Side-chain swaps in a nanobody against a scallop POP5-like protein

The target is a ribonuclease P/MRP protein subunit POP5-like protein from Pectinidae, the scallop family. The site is a surface formed mainly by two helical stretches, with a strand alongside.

Target sequence: MVRFKNRYLVCEVVYTESRKKIAPFSEYELYKCIRDAVIKSYGDYGFGVLKSSLSVKHWNSATSIVLIRAKRGAHTMVQSALTFVKKISNNDAFFNTLHIGGTIRSCYKFLVRHHQQQLPGLLRECKTDGERNAVRAAILSCNNAMKNEVDGRDLPKKRSSEAKT

Starting nanobody (VHH) sequence: QVQLVETGGGLVQAGGSLRLSCAASGSTSGIFRMGWFRQAPGKEREFVATILFSGDDTYYADSVKGRFTISRDNGKNMVYLQMHSLKPEDTAIYYCAAIVSDPDNPNRLTPYWGQGTQVTVSS

Computed backbone of the complex, before any changes:
């Protein structure tokens, strides 16, 4: 198998003072926060190592899960820089890195397992059946969006499935 | 939990040299990297240098590259900042920082800070 050139970080964005609000961040605002965190922790030279390889591949504001791509090796700069983040835009928030994978598929498999393990605790914090249904729907939507990233990564529509005939 | 203690700060003339040391104690097996930040009066804390605990990778702020060298002691949880060709603008409180992985969740990293040591460079 070929060596993977990228690493993918599955991170949780955590609000330190508000558990009930959906994150008001766009993917671009998250990218800028991550970029600035790397510059503040490694200088412009350190960011230059990452530059074009750094991207936010997926952001789910309902589950607060972000998928970050970075060049293999240099991804540790992102991981460590995020530990110093205390605010994202105007909100007190920080990142927890949950998983680092070589493929988006590895990250998807992790995310499914992670949500299965977290679900009982998340439901216990809910006060209404409406909140519980919202949690289940958010998890399903987040997992499906990540699965779509796996499926959409290689843009050959139906040709690969027909190659067996 | 990790405790960091800086030593080696002091007063030095411009062009002089100084060596800072940082000793880590406590739950040190999870240290992922250590480094130095500094804060001058009225300024934000800024990055100086960092070293990976698994090996040889080092990174420096542009303002200190070529003048400062970060290193560590293999048998100990000690990190050093060797400073040469010091300038008045290097005057600051220098903080050691360690980034430590959580033993229960190795992908979770937590930063720890030392108390700081003053470096003053006179002209």
């Amino acid at each position: 198998m070929v060596r993977f050139k990228n690493r993918y970080l599955v991170c949780e964005v955590v609000y330190t003072e508000s558990r009930k609000k959906i994150a008001p961040f766009s993917e671009y605002e998250l990218y800028k926060c991550i970029r600035d965190a790397v510059i503040k922790s490694y200088g412009d030279y350190g960011f230059g190592v990452l530059k074009s390889s750094l991207s936010v591949k997926h952001w789910n504001s309902a589950t607060s899960i972000v998928l970050i791509r970075a060049k293999r090796g240099a991804h540790t700069m992102v991981q460590s820089a995020l530990t110093f983040v205390k605010k994202i835009s105007n909100n007190d928030a920080f990142f927890n890195t949950l998983h680092i994978g070589g493929t988006i598929r590895s990250c998807y498999k992790f995310l499914v397992r992670h949500h299965q393990q977290q679900l009982p605790g998340l439901l216990r914090e809910c006060k209404t059946d409406g909140e519980r249904n919202a949690v289940r729907a958010a998890i399903l939507s987040c997992n499906n969006a990540m699965k779509n990233e796996v499926d959409g990564r290689d843009l050959p529509k139906k040709r690969s499935s027909e190659a067996k005939t | 939990q990790v405790q960091l203690v800086e030593t080696g700060g002091g007063l030095v003339q411009a062009g002089g040299s100084l060596r800072l040391s940082c000793a880590a104690s406590g739950s040190t097996s999870g240290i992922f990297r250590m480094g130095w930040f500094r804060q001058a009066p009225g300024k934000e804390r800024e990055f100086v240098a960092t070293i990976l605990f698994s090996g040889d990778d080092t990174y420096y702020a542009d303002s200190v590259k070529g003048r400062f060298t970060i290193s560590r002691d293999n048998g100990k949880n000690m990190v050093y900042l060797q400073m040469h060709s010091l300038k008045p603008e290097d005057t600051a409180i220098y903080y050691c920082a360690a980034i430590v992985s959580d033993p229960d969740n190795p992908n979770r990293l937590t930063p720890y800070w030392g108390q700081g040591t003053q470096v003053t460079v006179s002209s």

All structures and binding effects described here are computed, and none has been measured. Residues are numbered sequentially along each chain, without an antibody numbering scheme.

In the starting model, binder R33, F47, T50 and Y59 gather around target Y42 on one helix. On the other, binder F32, I99 and L109 meet target S80 and its neighbors, while binder F37, I99, P111 and W113 surround target F84. Each variant makes one or more swaps in the incumbent, the best binder design so far, and is compared with it.

Variant 1. L109F, in CDR3, ranks better and becomes the incumbent. Phenylalanine lies against target Q79 and S80, just as leucine does. Since the partners are the same, the gain may come from a broad, flat ring covering this part of the helix more fully.

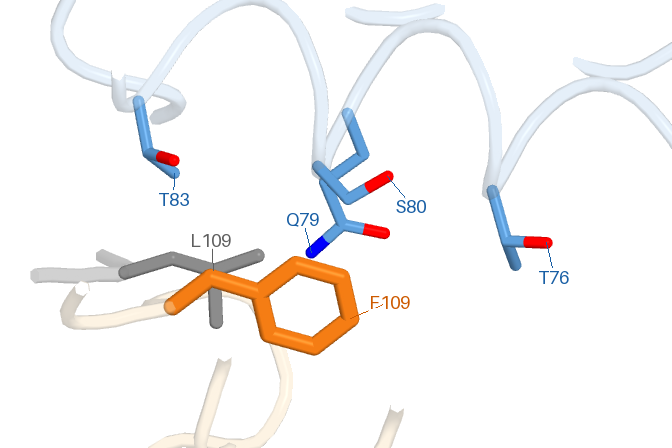
L109F near target T76, Q79, S80 and T83, with the old side chain gray, the new one orange and target residues blue. The close-ups each come from a single predicted structure, whose polar contacts are dashed; the text follows the consensus of the predictions, so the two can differ.

Variant 2. R33L, in CDR1, ranks far worse and is dropped. Arginine rests against target Y42 and hydrogen-bonds to it and to the backbone of target S41. The leucine variant cannot be placed reliably on the target. Its side chain cannot make those bonds, but its shape could equally be the problem.

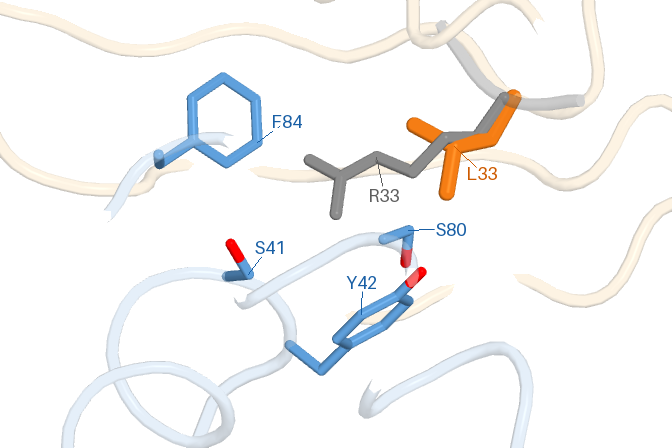
R33L laid onto the earlier design's pose, with target S41, Y42, S80 and F84.

Variant 3. With N107I, in CDR3, computed binding goes up, and the swap is kept. The hydrogen bond from this residue's backbone to target Q79 survives. Asparagine otherwise touches only target I100, whereas isoleucine reaches along the strand to T97, L98, H99 and I100. A nonpolar side chain probably suits the hydrophobic parts of this patch better than an amide does.

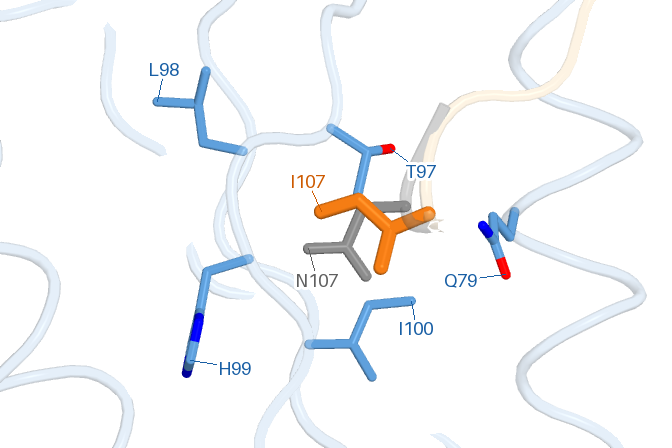
N107I with target Q79 and T97 through I100.

Variant 4. L52I, in CDR2, is predicted to be tolerated, ranking about the same, and the incumbent keeps leucine. Isomer for isomer, the swap turns a glancing touch on target Y42 into a fuller contact, but that brings no clear benefit.

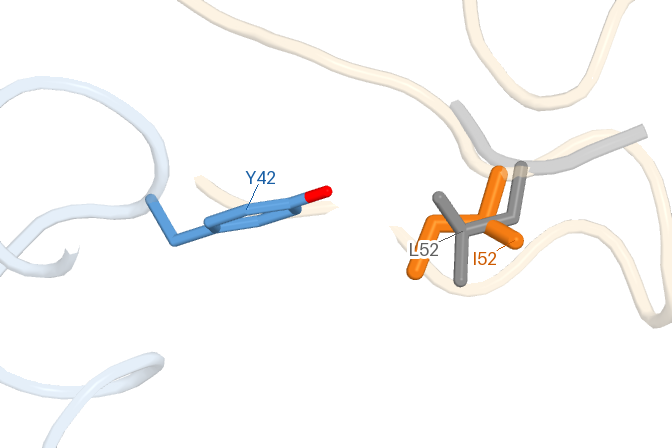
L52I beside target Y42.

Variant 5. T50I in CDR2, together with I99M in CDR3, comes out far behind in the prediction, and neither is kept. In the incumbent, T50 contacts target Y42 and I99 sits against target S80 and F84. The variant has no dependable modelled position. Either the bulkier isoleucine or the longer methionine could crowd the interface, and their effects cannot be separated.

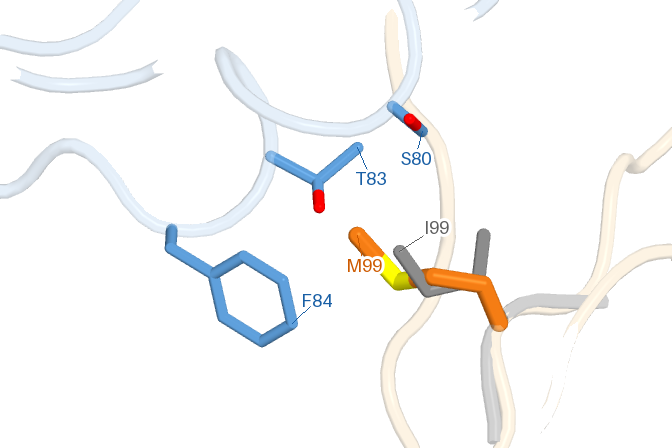
I99M overlaid on the earlier design's pose, with target S80, T83 and F84.

Variant 6. R33L in CDR1, paired with F109W in CDR3, ranks worse, so the incumbent stands. Leucine still touches target Y42 but gives up arginine's hydrogen bonds to S41 and Y42. Tryptophan adds target T76 to the contacts with Q79 and S80. Elsewhere, binder T50 trades its contact with target Y42 for a hydrogen bond to the S41 backbone, and binder A97 and I99 reach target F84 and T83, respectively. Added contacts do not guarantee a better rank.

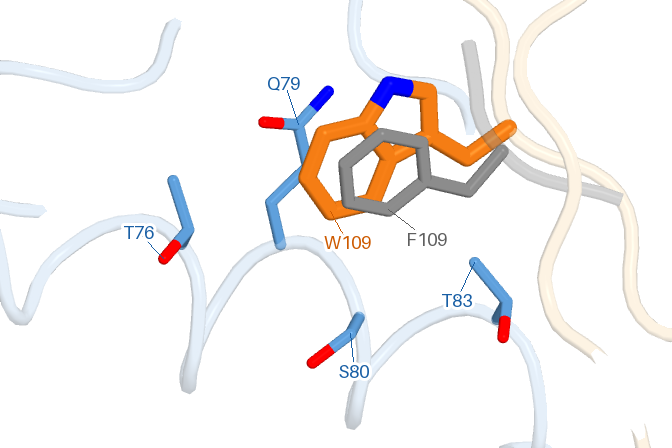
F109W with target T76, Q79, S80 and T83.

Variant 7. I99F, in CDR3, is predicted to be severely damaging and is discarded. Isoleucine fits against target S80 and F84, while the phenylalanine variant finds no convincing placement. A likely explanation is that the space between the proteins here is too tight for a rigid ring.

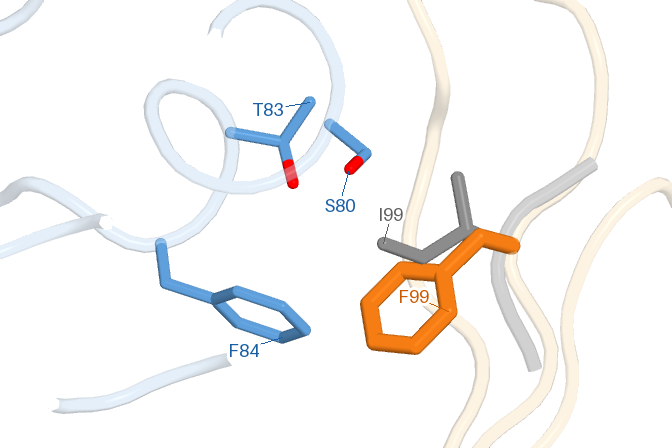
I99F laid onto the earlier design's pose, with target S80, T83 and F84.

Variant 8. With F32Y in CDR1 and P111L in CDR3, computed binding goes down sharply, and the pair is rejected. Binder F32 ordinarily meets target T76 and S80, and binder P111 meets target T83 and F84, but the variant's contacts are too uncertain to read. Losing proline's rigidity may unsettle CDR3, although this pair does not isolate that effect.

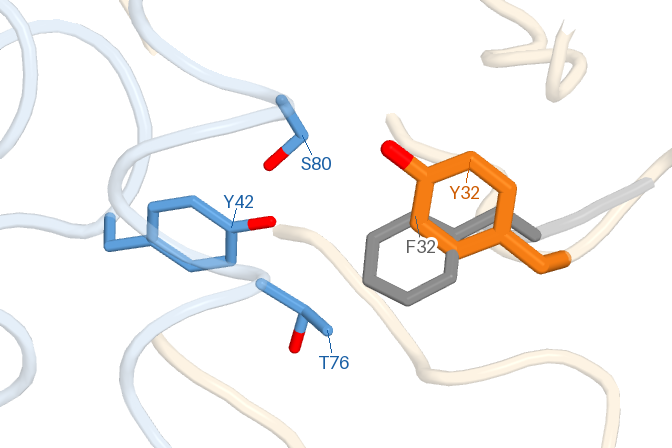
F32Y superimposed on the earlier design's pose, with target Y42, T76 and S80.

Variant 9. F32T, in CDR1, ranks worse and is not carried forward. The phenylalanine ring lies across target T76 and S80, whereas threonine holds no consistent contact with the target, probably because it is too short. Binder R33 gains a hydrogen bond to target S80, which apparently does not make up for the ring.

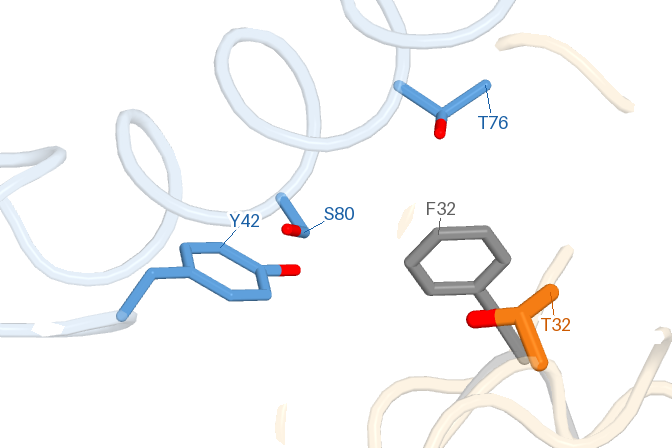
F32T with target Y42, T76 and S80.

Variant 10. R108E, in CDR3, comes out far behind in the prediction, so arginine stays. R108 only grazes target Q79, yet the glutamate variant cannot be positioned with confidence. So light a contact does not explain the loss. Reversing the charge might alter the loop's shape or its longer-range attraction to the target.

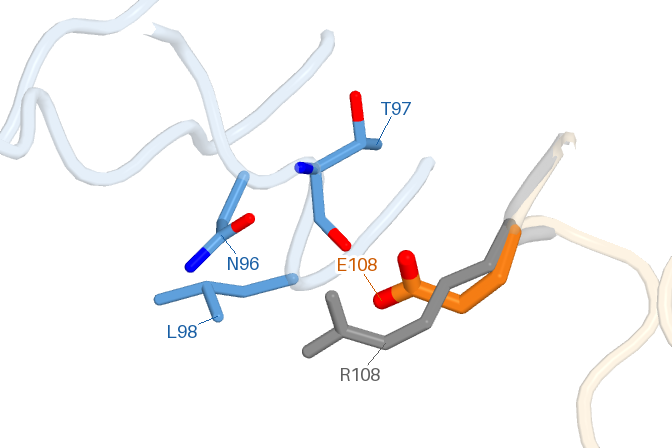
R108E laid onto the earlier design's pose, with target N96, T97 and L98.

Variant 11. The CDR1 pair F32Y and R33L ranks far worse and is set aside. Tyrosine keeps the ring's contacts with target T76 and S80 and adds a hydrogen bond to T76. Leucine stays against target Y42 without arginine's bonds to S41 and Y42. Binder T50 gains a bond to the target S41 backbone and binder L52 settles against target Y42, while binder I107 loses target L98. R33L is the likelier cause, given its result alone.

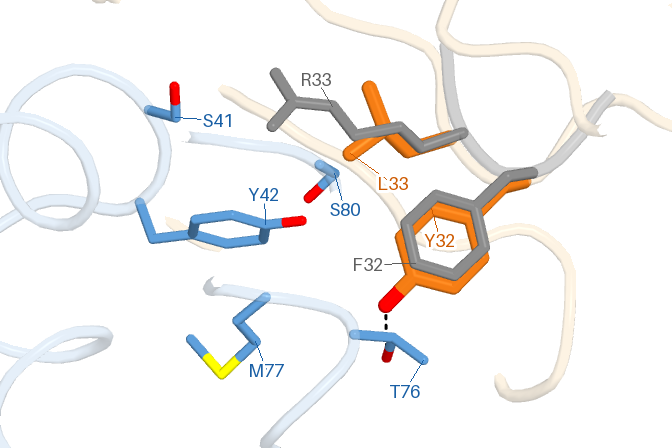
F32Y and R33L with target S41, Y42, T76, M77 and S80.

Variant 12. L52F, in CDR2, sends computed binding steeply down, leaving the incumbent unchanged. Leucine only brushes target Y42, and with phenylalanine no reliable arrangement of the complex emerges. Since isoleucine is tolerated here, the position seems to accept a similarly sized aliphatic group but to lack room for a ring.

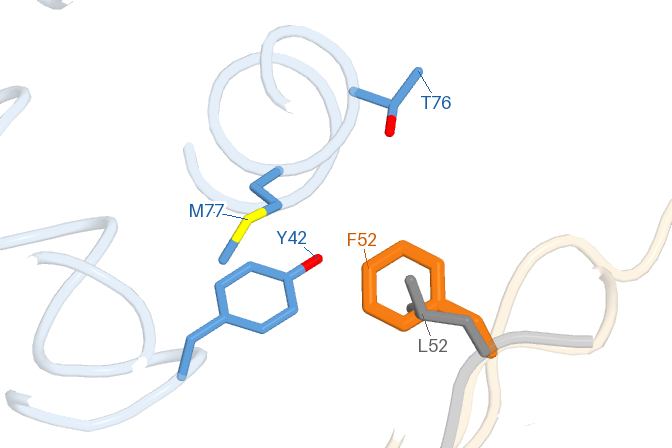
L52F with target Y42, T76 and M77.

Variant 13. F32P, in CDR1, is predicted to be highly damaging and is dropped. The swap removes the ring that covers target T76 and S80, and the binder's placement becomes uncertain. Proline also restricts the backbone, which may be why it costs more than threonine does.

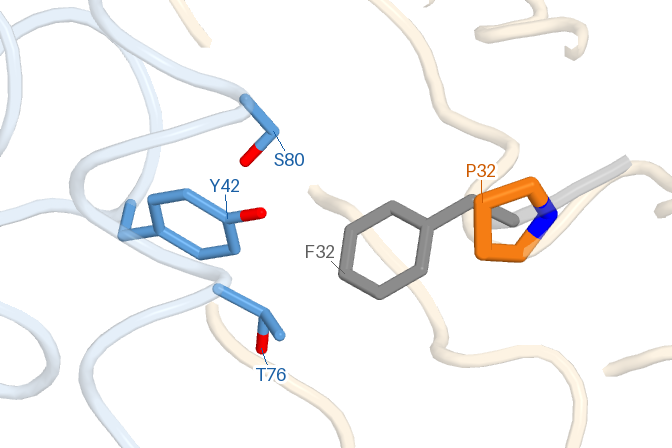
F32P overlaid on the earlier design's pose, with target Y42, T76 and S80.

Variant 14. F32Y alone, in CDR1, comes out ahead in the prediction and joins L109F and N107I in the incumbent. Tyrosine preserves the contacts with target T76 and S80 and adds hydrogen bonds to T76 and to the backbone of T76 and M77. Binder L52 also closes onto target Y42. The hydroxyl appears to find polar partners without sacrificing the ring's fit. This points to the accompanying swaps, or the combinations, as the trouble in variants 8 and 11.

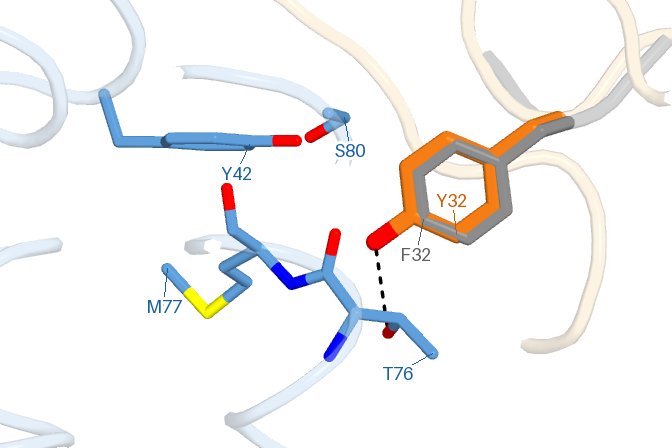
F32Y with target Y42, T76, M77 and S80.

Variant 15. Y59H, in CDR2, ranks worse, and tyrosine is retained. Tyrosine spans target Y42, Y45, G46 and M77, while histidine reaches only Y42 and G46. Binder Y32 also loses its bonds to the target backbone at T76 and M77, as does binder R33 at target S41. The smaller, more polar ring seems unable to bridge the helices, which may loosen its neighbors too.

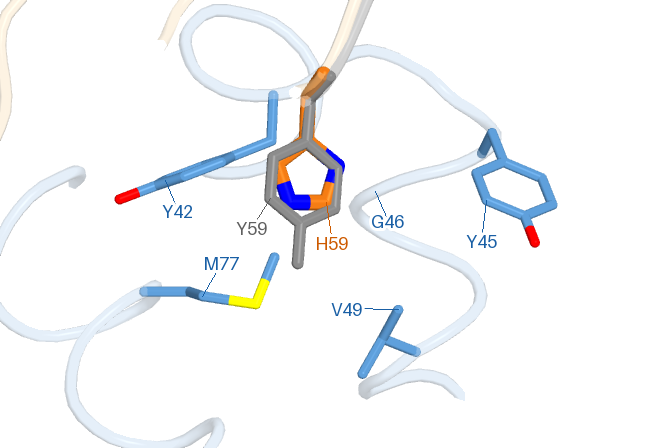
Y59H with target Y42, Y45, G46, V49 and M77.

Variant 16. With Y32V, in CDR1, computed binding goes far down, and the swap is rejected. Valine makes no lasting target contact, so both the ring's fit against target T76 and S80 and the hydrogen bonds to T76 and M77 disappear. As with threonine here, binder R33 picks up a bond to target S80 without rescuing the variant.

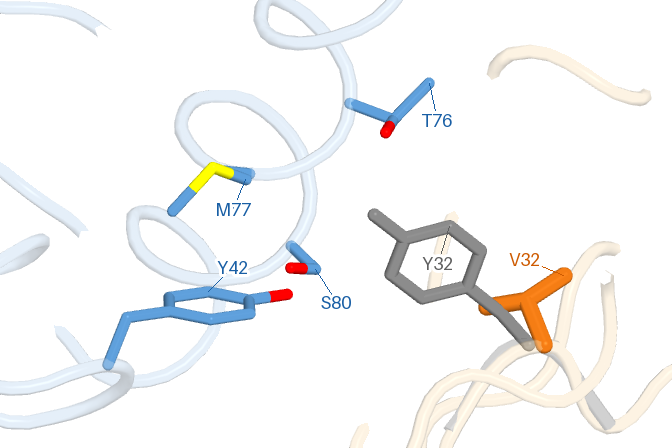
Y32V with target Y42, T76, M77 and S80.

Variant 17. R33V in CDR1, combined with I99V in CDR3, is predicted to be advantageous, and both enter the incumbent. V33 touches target Y42 without arginine's hydrogen bonds, and V99 keeps the contacts with target S80 and F84. Binder T50 exchanges its contact with target Y42 for a bond to the S41 backbone, binder Y32 now rests on target M77 as well, and binder I107 loses target T97. Arginine's bonds are therefore dispensable in this setting. Compact side chains may let the surfaces fit more comfortably, but neither swap can be credited alone.

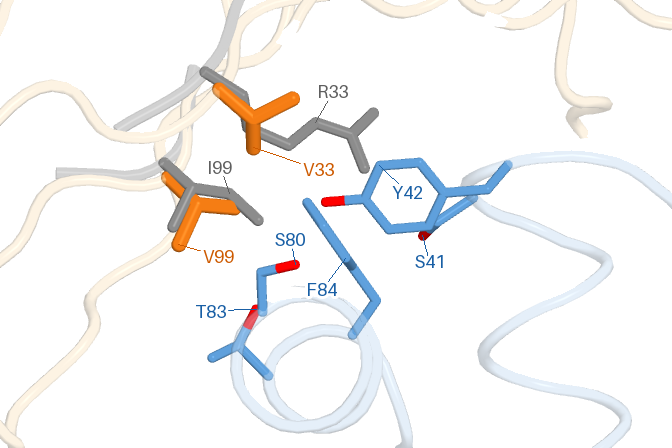
I99V and R33V with target S41, Y42, S80, T83 and F84.

Variant 18. Y59L, in CDR2, ranks far worse and is not adopted. Tyrosine links target Y42, Y45 and G46 with M77, whereas the leucine variant yields no trustworthy model of the complex. Taken with the histidine result, this suggests that the position needs a large aromatic surface and that hydrophobicity alone is insufficient.

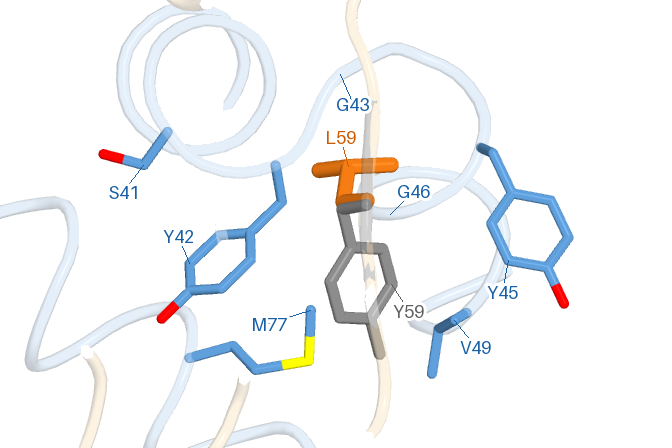
Y59L laid onto the earlier design's pose, with target residues including Y42, Y45, G46 and M77.

The best design overall is variant 17, which carries F32Y, R33V, I99V, N107I and L109F. It ranks far better than the start, and its interface is predicted with confidence.

Final sequence: QVQLVETGGGLVQAGGSLRLSCAASGSTSGIYVMGWFRQAPGKEREFVATILFSGDDTYYADSVKGRFTISRDNGKNMVYLQMHSLKPEDTAIYYCAAVVSDPDNPIRFTPYWGQGTQVTVSS

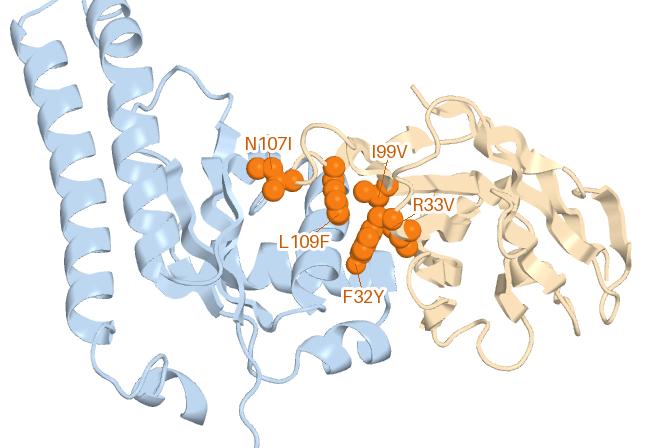
The whole final complex, with the target pale blue, the binder pale orange and side chains that differ from the start as orange spheres.

Against this target, the predictions favor aromatic side chains spread over the helices. At binder position 32 they prefer tyrosine, which covers target T76, M77 and S80 while hydrogen-bonding to that helix. They also favor tyrosine at binder position 59, bridging target Y42 and M77, and phenylalanine at 109, over target Q79 and S80. A hydrophobic isoleucine at binder position 107 extends the interface to target L98 and I100.

Close to target Y42 and F84, the predictions favor modest side chains at several binder positions: valines at 33 and 99, supported only as a pair, and leucine or isoleucine at 52. Binder F47 and T50 near target S41, and binder P111 and W113 against target F84, round out the modelled contacts, though none is varied alone.

The binder changes that the predictions disfavor are phenylalanine at 52 or 99, leucine at 33, loss of the aromatic ring at 32, histidine or leucine at 59, and glutamate at 108. T50I, I99M, F109W and P111L appear only in losing pairs, so their individual effects remain uncertain.